# Substitutions in a Minibinder Against a Bacterial ApaH-Type Phosphatase

The target was a bacterial diadenosine tetraphosphatase ApaH/serine/threonine protein phosphatase of the PP2A family.

Target sequence: MRLALMTDLHANKEAFSACLAHAEQQGATDYAFTGDFVGYGADPAWVVDTVMEYVARGAIAVQGNHDAAAAREARSSMHSEAREVIQWTRGQLSAEQITFLAELPLVRERERMLFVHASANDPPKWEYVTSIDEAEKSLSATDCRMVFSGHVHGPALYRRTDDGRMGAHLPTPAKRIPISAQHQYLVIPGSVGQPRDGNSASCYAMYDDQTRELSYFRIPYDHGAAARRVIAAGLPIVFAMRLIEGI

Starting binder sequence: MKITIKNPPMYYDDKGLYRVIVVIEDFPLVLPGDFLLIAVEMDEEEFKKITNEEIEKLALEKAKKYLNR

The two are predicted to dock like this:
Amino acid sequence: MRLALMTDLHANKEAFSACLAHAEQQGATDYAFTGDFVGYGADPAWVVDTVMEYVARGAIAVQGNHDAAAAREARSSMHSEAREVIQWTRGQLSAEQITFLAELPLVRERERMLFVHASANDPPKWEYVTSIDEAEKSLSATDCRMVFSGHVHGPALYRRTDDGRMGAHLPTPAKRIPISAQHQYLVIPGSVGQPRDGNSASCYAMYDDQTRELSYFRIPYDHGAAARRVIAAGLPIVFAMRLIEGI
Amino acid sequence: MKITIKNPPMYYDDKGLYRVIVVIEDFPLVLPGDFLLIAVEMDEEEFKKITNEEIEKLALEKAKKYLNR
């Protein structure tokens, strides 16, 4: 199985299209989408339909916090500009698309792999995993050997040895990373639709379970076109500028 | 021991907060070749005022607490 791992799609049609095409070229056989299909971006209906098509063909999908907000109502803790986009997003979605987002599971497991949008420790709290202690807490919440998460719009890899020692790595694009059966891993692929690590190229990961190799990819896409669609939709200009700058 | 601030900082819209990620290499009791990633969290007003030296100090303090638990 060659599993493509894509998260934080954020209604970015151009980025998601580019990553799907690249994953196919790389021989992806299976797909997992770890949440935030909507929010920030101008093409929520197209992205949701595309995820639904892949799920109908056996892809894993889990709910992110922007998906939950769009399916119900934005939480009071959400910043006002992000909330504005979620209210607009609700108006762009059909009842079927809203139901799909609402019914997404928070957590999925397959073959000792766990898929969750945020931390595996108390998934409804949407805790960020950006530090070694947070990664250890997430990994401690499951017996699964690999945890695939999103929510953090920058790629990262955390490793826990069998004797409990934690380490972190910032992955180099296109470099194959060997995955040991003796360790537990937390994989954060980075964002497809809103990279925020200073690189505007879209980010996703692929895991080959036969070779036990993990790869991270940076995929250039027409971020100018994506930014123009955000502006043309009347959405906050800050979210267009994020696509241009990758911040 | 080497301490590096990862740029750019991340703003989390759902919390109204910045997180600055600090990479700490060659920290005692960590396997050779592994990093610590430490998040320093602050509001927007703090973020505008804080220096790199202050961020590194906070990250180092958090790393020491984590490993001494």
């Amino acid at each position: 199985m060659r599993l493509a791992l894509m998260t934080d799609l954020h209604a970015n049609k151009e980025a998601f299209s580019a990553c799907l095409a690249h994953a196919e070229q790389q021989g992806a056989t299976d797909y997992a989408f770890t949440g935030d299909f909507v929010g920030y971006g101008a093409d929520p209906a197209w992205v949701v339909d595309t995820v639904m098509e892949y799920v109908a063909r056996g892809a894993i999908a889990v709910q992110g916090n922007h998906d939950a907000a769009a399916a119900r109502e934005a939480r009071s803790s959400m910043h006002s500009e992000a909330r504005e986009v979620i209210q607009w997003t609700r108006g762009q979605l059909s009842a079927e698309q809203i139901t799909f987002l609402a019914e997404l599971p928070l957590v999925r497991e397959r073959e000792r792999m766990l898929f969750v949008h945020a931390s595996a420790n108390d998934p409804p709290k949407w805790e960020y995993v950006t530090s070694i202690d947070e990664a250890e807490k997430s990994l401690s919440a499951t017996d699964c050997r690999m945890v695939f998460s999103g929510h953090v719009h920058g790629p990262a890899l955390y490793r826990r040895t069998d004797d409990g020692r934690m380490g972190a790595h910032l992955p180099t694009p296109a470099k194959r990373i060997p995955i040991s059966a003796q360790h537990q891993y937390l994989v954060i692929p980075g964002s497809v639709g809103q990279p925020r690590d200073g690189n505007s190229a879209s980010c996703y990961a692929m895991y080959d379970d036969q070779t036990r190799e993990l790869s991270y990819f940076r995929i250039p896409y027409d971020h100018g076109a994506a930014a123009r669609r955000v502006i043309a939709a009347g959405l906050p200009i800050v979210f267009a500028m994020r696509l241009i700058e990758g911040i | 021991m080497k301490i590096t601030i990862k740029n750019p900082p991340m703003y989390y819209d759902d919390k109204g907060l910045y997180r600055v990620i600090v990479v700490i290499e060659d920290f005692p009791l960590v396997l050779p070749g592994d990093f610590l990633l430490i998040a320093v969290e602050m509001d927007e007003e703090e973020f505008k005022k804080i220096t790199n030296e202050e961020i590194e100090k906070l990250a180092l303090e958090k790393a020491k607490k984590y490993l001494n638990r």

All structures and binding outcomes described here were computed predictions, with no measurements behind them.

## 1. Positions 19, 31 and 35

The first design changed binder R to P at position 19, L to H at position 31 and F to A at position 35. R19 had hydrogen-bonded to target T130 and formed a salt bridge with target E134. L31 had rested against target R165, and F35 had paired its backbone with that of target A168.

Predicted binding was greatly reduced, and the starting sequence remained the incumbent, the best design so far. No reliable binding geometry emerged. Proline lacks a backbone NH and may have disrupted its strand, but the substitutions were not separated.

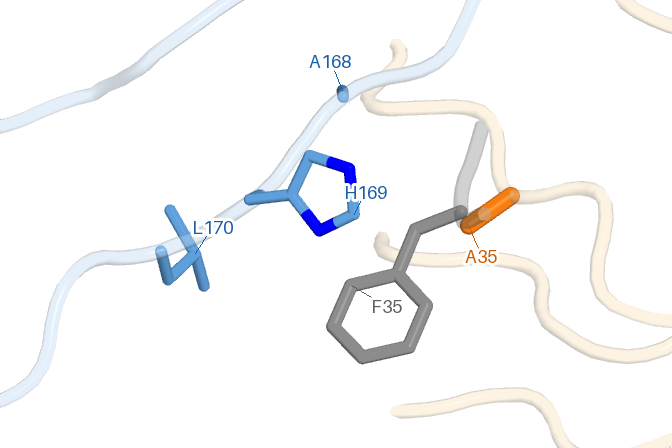
F to A at position 35 is overlaid on the earlier pose, with the old side chain gray, the new one orange, and target A168, H169 and L170 blue. Throughout, dashed lines are the polar contacts of just the one model drawn; some don't hold up in repeat predictions, and the text doesn't count them.

## 2. Position 66

The substitution Y to F at position 66 removed a hydroxyl from the binder's second helix. Y66 had contacted target I132, D133 and E136, hydrogen-bonding to the last.

The calculation favored this design, which became the incumbent. F66 gave up the hydrogen bond but kept those neighbors and reached target M166, while binder L37 gained a backbone hydrogen bond to target S131. Better nonpolar packing may have helped in this sequence context.

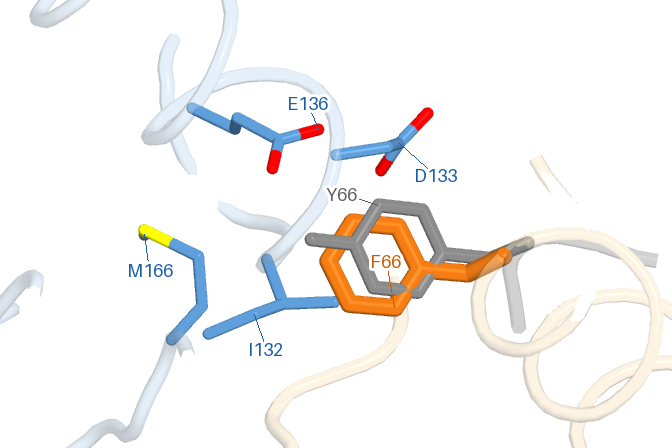
Y to F at position 66 is shown with target I132, D133, E136 and M166.

## 3. Position 13

A loop carboxylate became an amide with D to N at position 13. D13 had lain against target Y40, hydrogen-bonded to it, and formed salt bridges with target R196 and R242.

The substitution was predicted to weaken binding severely and was discarded. The binder could not be placed reliably. Asparagine probably surrendered the attraction to the arginines without offering anything in return.

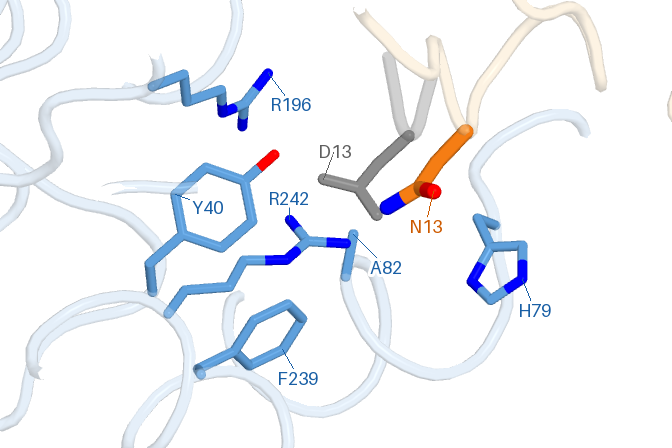
D to N at position 13 appears among target Y40, H79, R196 and R242.

## 4. Position 31

This design substituted L to F at position 31, a loop site where leucine had touched target T161 and R165.

Predicted binding was reduced, so leucine stayed. The ring contacted target R159, T161 and H183 but no longer R165, suggesting that the larger side chain sat differently and suited the site less well.

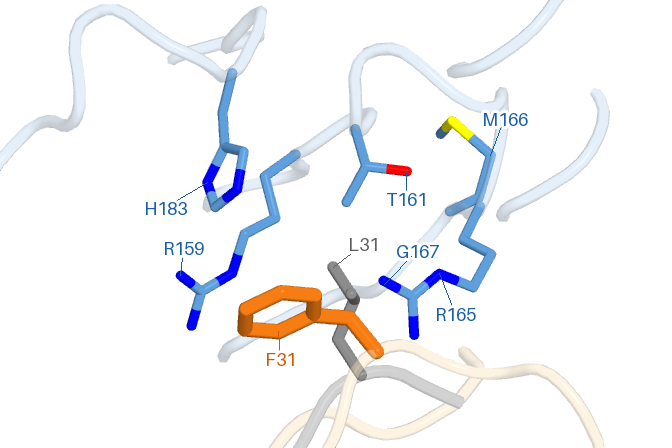
L to F at position 31 is shown with target R159, T161, R165 and H183.

## 5. Position 38

In the binder's fourth strand, I to S at position 38 replaced a residue that had only grazed target T130, S131 and I132.

The design was disfavored by the calculation and set aside. Serine also made little contact, but binder L37 and A39 lost backbone hydrogen bonds to target S131, and L37 lost contact with target L170. Isoleucine, a good strand former, may have held its neighbors in position.

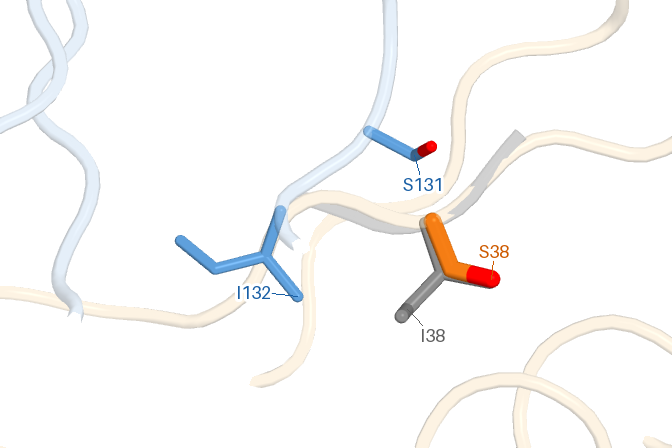
I to S at position 38 is drawn beside target S131 and I132.

## 6. Position 31

With L to S at position 31, a small polar residue replaced the leucine lying against target T161 and R165.

Predicted binding fell sharply, and the incumbent was kept. No dependable model of the complex resulted. Serine presumably lost the leucine's packing and had no charge with which to compensate.

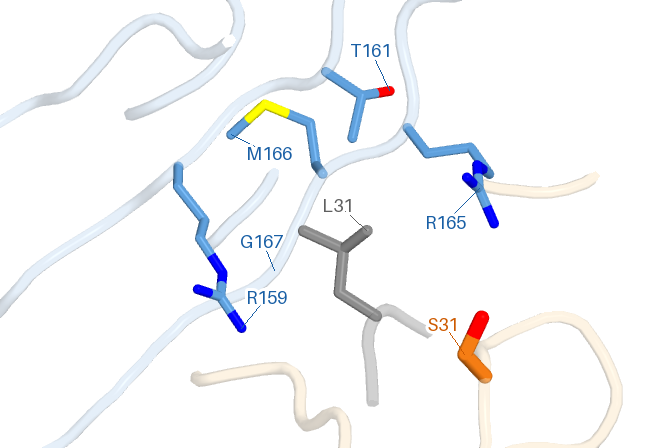
L to S at position 31 is overlaid on the earlier pose near target R159, T161 and R165.

## 7. Position 12

The binder's second strand received Y to W at position 12. Y12 had sat against target Y128 and V152 and hydrogen-bonded to the V152 backbone.

The calculation strongly disfavored the change, and it was dropped. Tryptophan contacted target Y128 and T130 but lost both the packing and the hydrogen bond at V152. An aromatic ring alone was apparently insufficient.

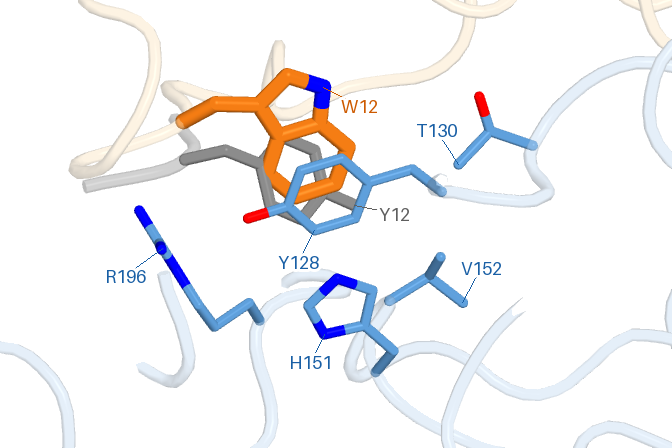
Y to W at position 12 is shown with target Y128, T130 and V152.

## 8. Position 12

Next came Y to L at position 12, which put an aliphatic side chain in place of the tyrosine spanning target Y128 and V152.

Binding was predicted to be much weaker, so tyrosine remained. Leucine retained only the contact with target Y128. Both replacements had lost V152, which suggested that tyrosine's reach and hydroxyl mattered.

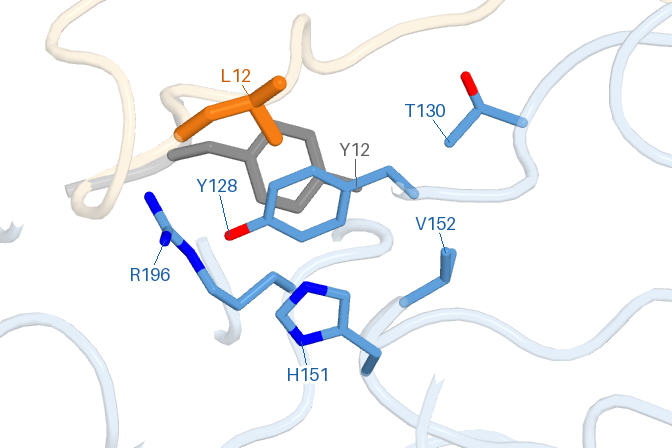
Y to L at position 12 appears with target Y128, T130 and V152.

## 9. Position 13

The substitution D to Q at position 13 introduced a longer, neutral side chain where aspartate had engaged target Y40, R196 and R242.

A large loss of predicted binding left the incumbent in place. The binder's placement was uncertain. As with asparagine, an amide seemed unable to make up for the lost salt bridges.

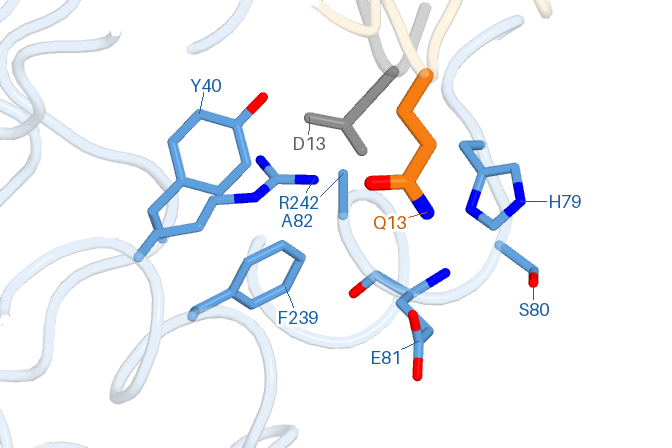
D to Q at position 13 is overlaid on the earlier pose near target Y40, H79, F239 and R242.

## 10. Positions 13, 15 and 34

This design combined D to E at position 13, K to R at position 15 and D to P at position 34. D13 had engaged target Y40, R196 and R242, and K15 had leaned on target Y128. D34 had touched target G167 and formed a salt bridge with target R159.

The combination was heavily disfavored by the calculation and was not kept. It yielded no trustworthy complex. Glutamate's extra length or proline's removal of a salt bridge could have contributed, but no single substitution could be blamed.

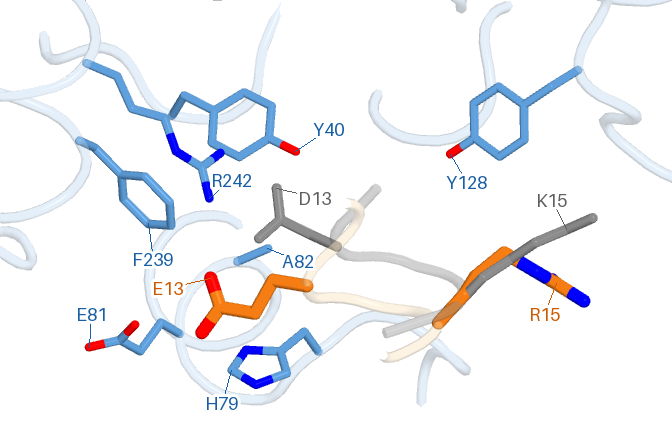
D to E at position 13 and K to R at position 15 are overlaid on the earlier pose near target Y40, Y128 and R242.

## 11. Position 36

In the fourth strand, L to V at position 36 shortened a side chain that had contacted target I132.

Predicted binding improved, making this design the incumbent. Valine kept the same partner, and binder L37 lost its backbone hydrogen bond to target S131, so the contacts did not explain the gain. Valine's preference for strand conformations was one possible cause.

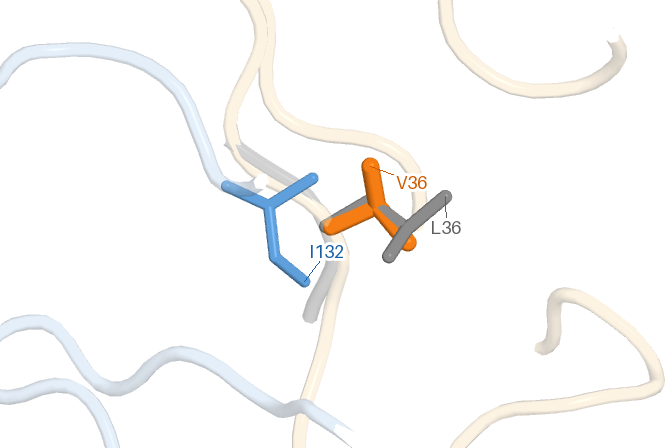
L to V at position 36 is drawn beside target I132.

## 12. Positions 6, 19 and 31

The substitutions were K to E at position 6, R to M at position 19 and L to A at position 31. K6 had touched target L170, R19 had bonded with target T130 and E134, and L31 had lain among target R159, T161 and R165.

Together they were predicted to weaken binding greatly, and none was retained. No reliable arrangement was found. Losing the arginine's polar bonds or the leucine's bulk was a plausible cause, though the effects could not be disentangled.

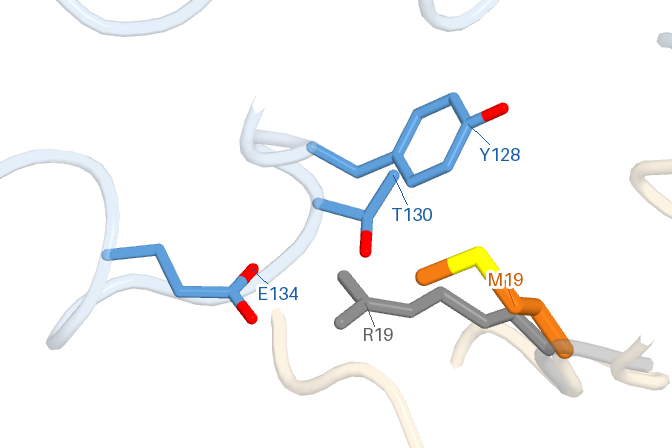
R to M at position 19 is overlaid on the earlier pose near target Y128, T130 and E134.

## 13. Position 30

The loop substitution V to I at position 30 enlarged a residue that had just brushed target M166 and G167.

Predicted binding was essentially unchanged, and valine stayed. Isoleucine still only skimmed M166. Binder D34 gained a hydrogen bond to target H169 while binder L31 lost contact with target R159 and T161, changes that may have offset each other.

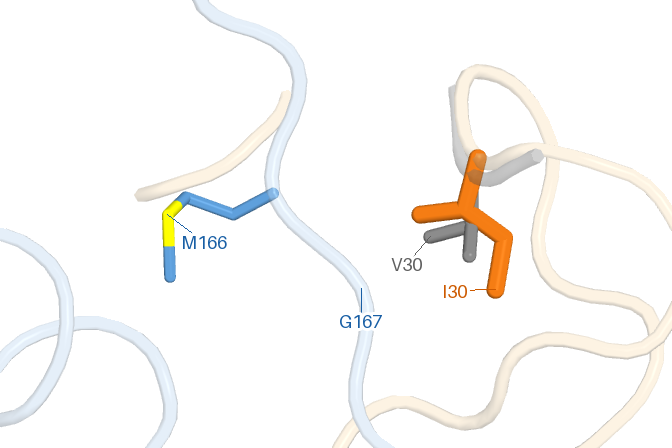
V to I at position 30 is shown with target M166 and G167.

## 14. Position 30

With V to F at position 30, a ring replaced the valine lying loosely beside target M166 and G167.

The calculation strongly disfavored this design, which was discarded. Its binding geometry was unresolved. The loop perhaps had room for isoleucine but not for a bulky, rigid ring.

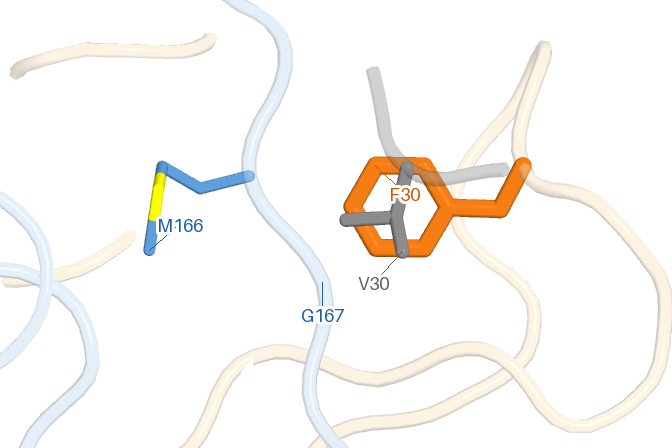
V to F at position 30 is overlaid on the earlier pose near target M166 and G167.

## 15. Positions 7, 15 and 67

This design joined N to K at position 7, K to I at position 15 and L to F at position 67. N7 had made slight contact with target D197, K15 had rested on target Y128, and L67, in the second helix, had no consistent target partner.

The set was predicted to strengthen binding, and the design became the incumbent. K7 remained marginal at target D197, I15 stayed against target Y128, and F67 reached target I132. Added nonpolar contact may have helped, although no substitution could be credited individually.

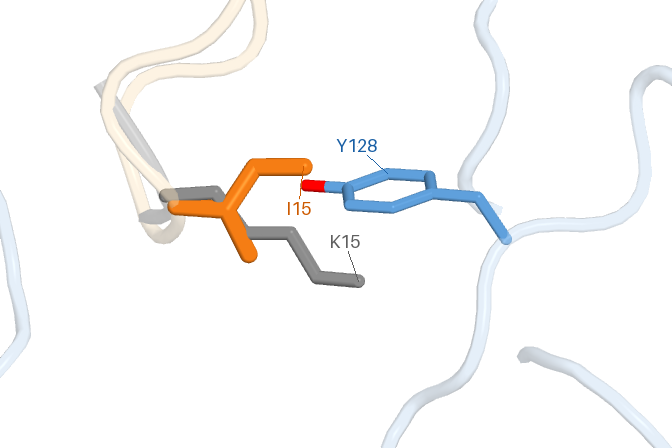
K to I at position 15 is drawn beside target Y128.

## 16. Positions 13, 31 and 35

The next design carried D to F at position 13, L to D at position 31 and F to I at position 35. In the incumbent, D13 had hydrogen-bonded to target Y40, paired backbones with target H79 and formed a salt bridge with target R242. L31 had touched target T161 and R165, while F35 had paired backbones with target A168 and contacted target L170.

Predicted binding stayed about level, and the incumbent was retained. F13 kept its backbone bond and lay against target Y40, V238, F239 and R242. D31 formed salt bridges with target R159 and R165. I35 also kept its backbone bond and contacted target A168, H169 and L170.

Thus neither D13 nor L31 was indispensable in this combination. Packing may have replaced charge at position 13, and charge replaced packing at position 31, though a gain at one site could have hidden a loss at another.

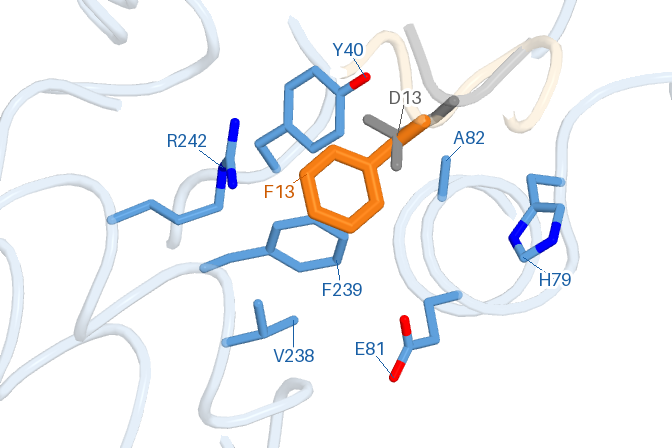
D to F at position 13 appears among target Y40, H79, V238, F239 and R242.

## 17. Position 6

The substitution K to R at position 6 preserved the charge of a loop residue that by then made only glancing contact with target D197.

The calculation showed no clear preference, so lysine stayed. Arginine settled against target L170, a contact that apparently added little.

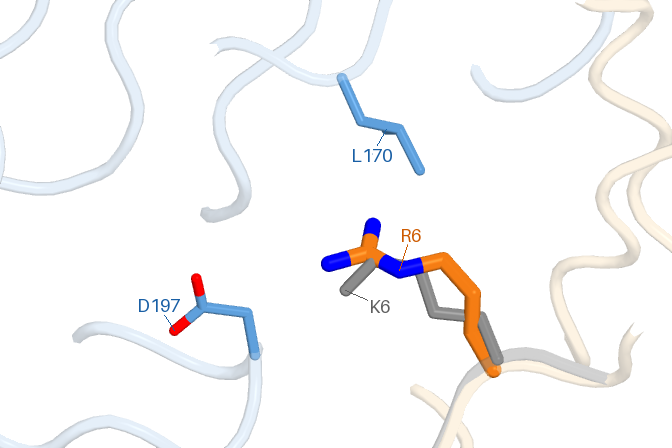
K to R at position 6 is shown with target L170 and D197.

## 18. Position 66

The original hydroxyl was restored by F to Y at position 66. F66 had contacted target I132, D133, E136 and M166.

Predicted binding hardly moved, and phenylalanine was kept. Tyrosine regained the hydrogen bond to target E136 and lost contact with M166. This exchange now seemed even, so phenylalanine's earlier advantage may have depended on the surrounding sequence, which had since acquired F67.

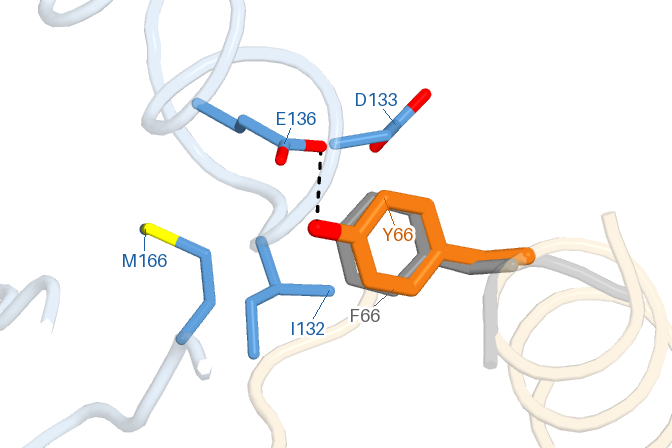
F to Y at position 66 is shown with target I132, D133, E136 and M166.

## The final design and what the target favored

Design 15 was the best overall, with predicted binding far better than at the start. It carried N to K at position 7, K to I at position 15, L to V at position 36, Y to F at position 66 and L to F at position 67, and its interface was modelled with confidence.

Final binder sequence: MKITIKKPPMYYDDIGLYRVIVVIEDFPLVLPGDFVLIAVEMDEEEFKKITNEEIEKLALEKAKKFFNR

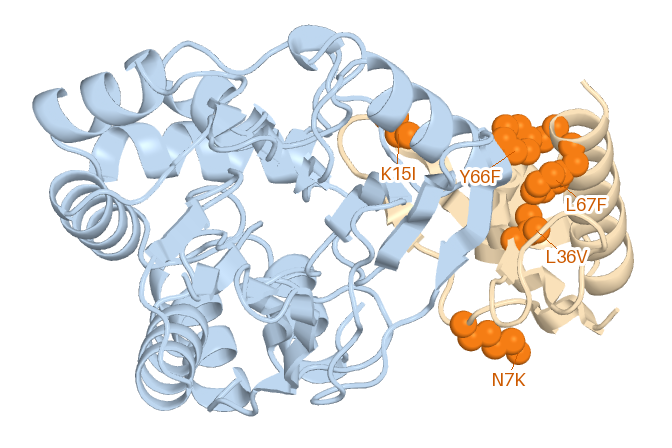
The whole final complex is shown with the target pale blue, the binder pale orange and the side chains that differ from the start as orange spheres.

The predictions favored a binder whose fourth strand hydrogen-bonded through its backbone to target A168, I132 and S131, from positions 35, 37 and 39. Within that strand, valine was preferred to leucine at position 36 and isoleucine to serine at position 38. Nonpolar V36, F66 and F67 gathered around target I132, although tyrosine served about equally at position 66 in the final sequence. F67, I15 and K7 were favored only as a group.

Elsewhere, the predictions favored tyrosine at position 12, reaching target Y128 and V152. Position 13 suited aspartate beside target Y40 and R242, and position 31 suited leucine against target T161 and R165. Phenylalanine at 13 and aspartate at 31 were tolerated together alongside I35. Binder R19 and D34 complemented target E134 and R159, and both appeared worth preserving, though neither was changed alone.

The substitutions to avoid, by these predictions, were amides at position 13, tryptophan or leucine at 12, serine or phenylalanine at 31, phenylalanine at 30 and serine at 38. The last two showed that even residues making little contact with the target could not be changed freely.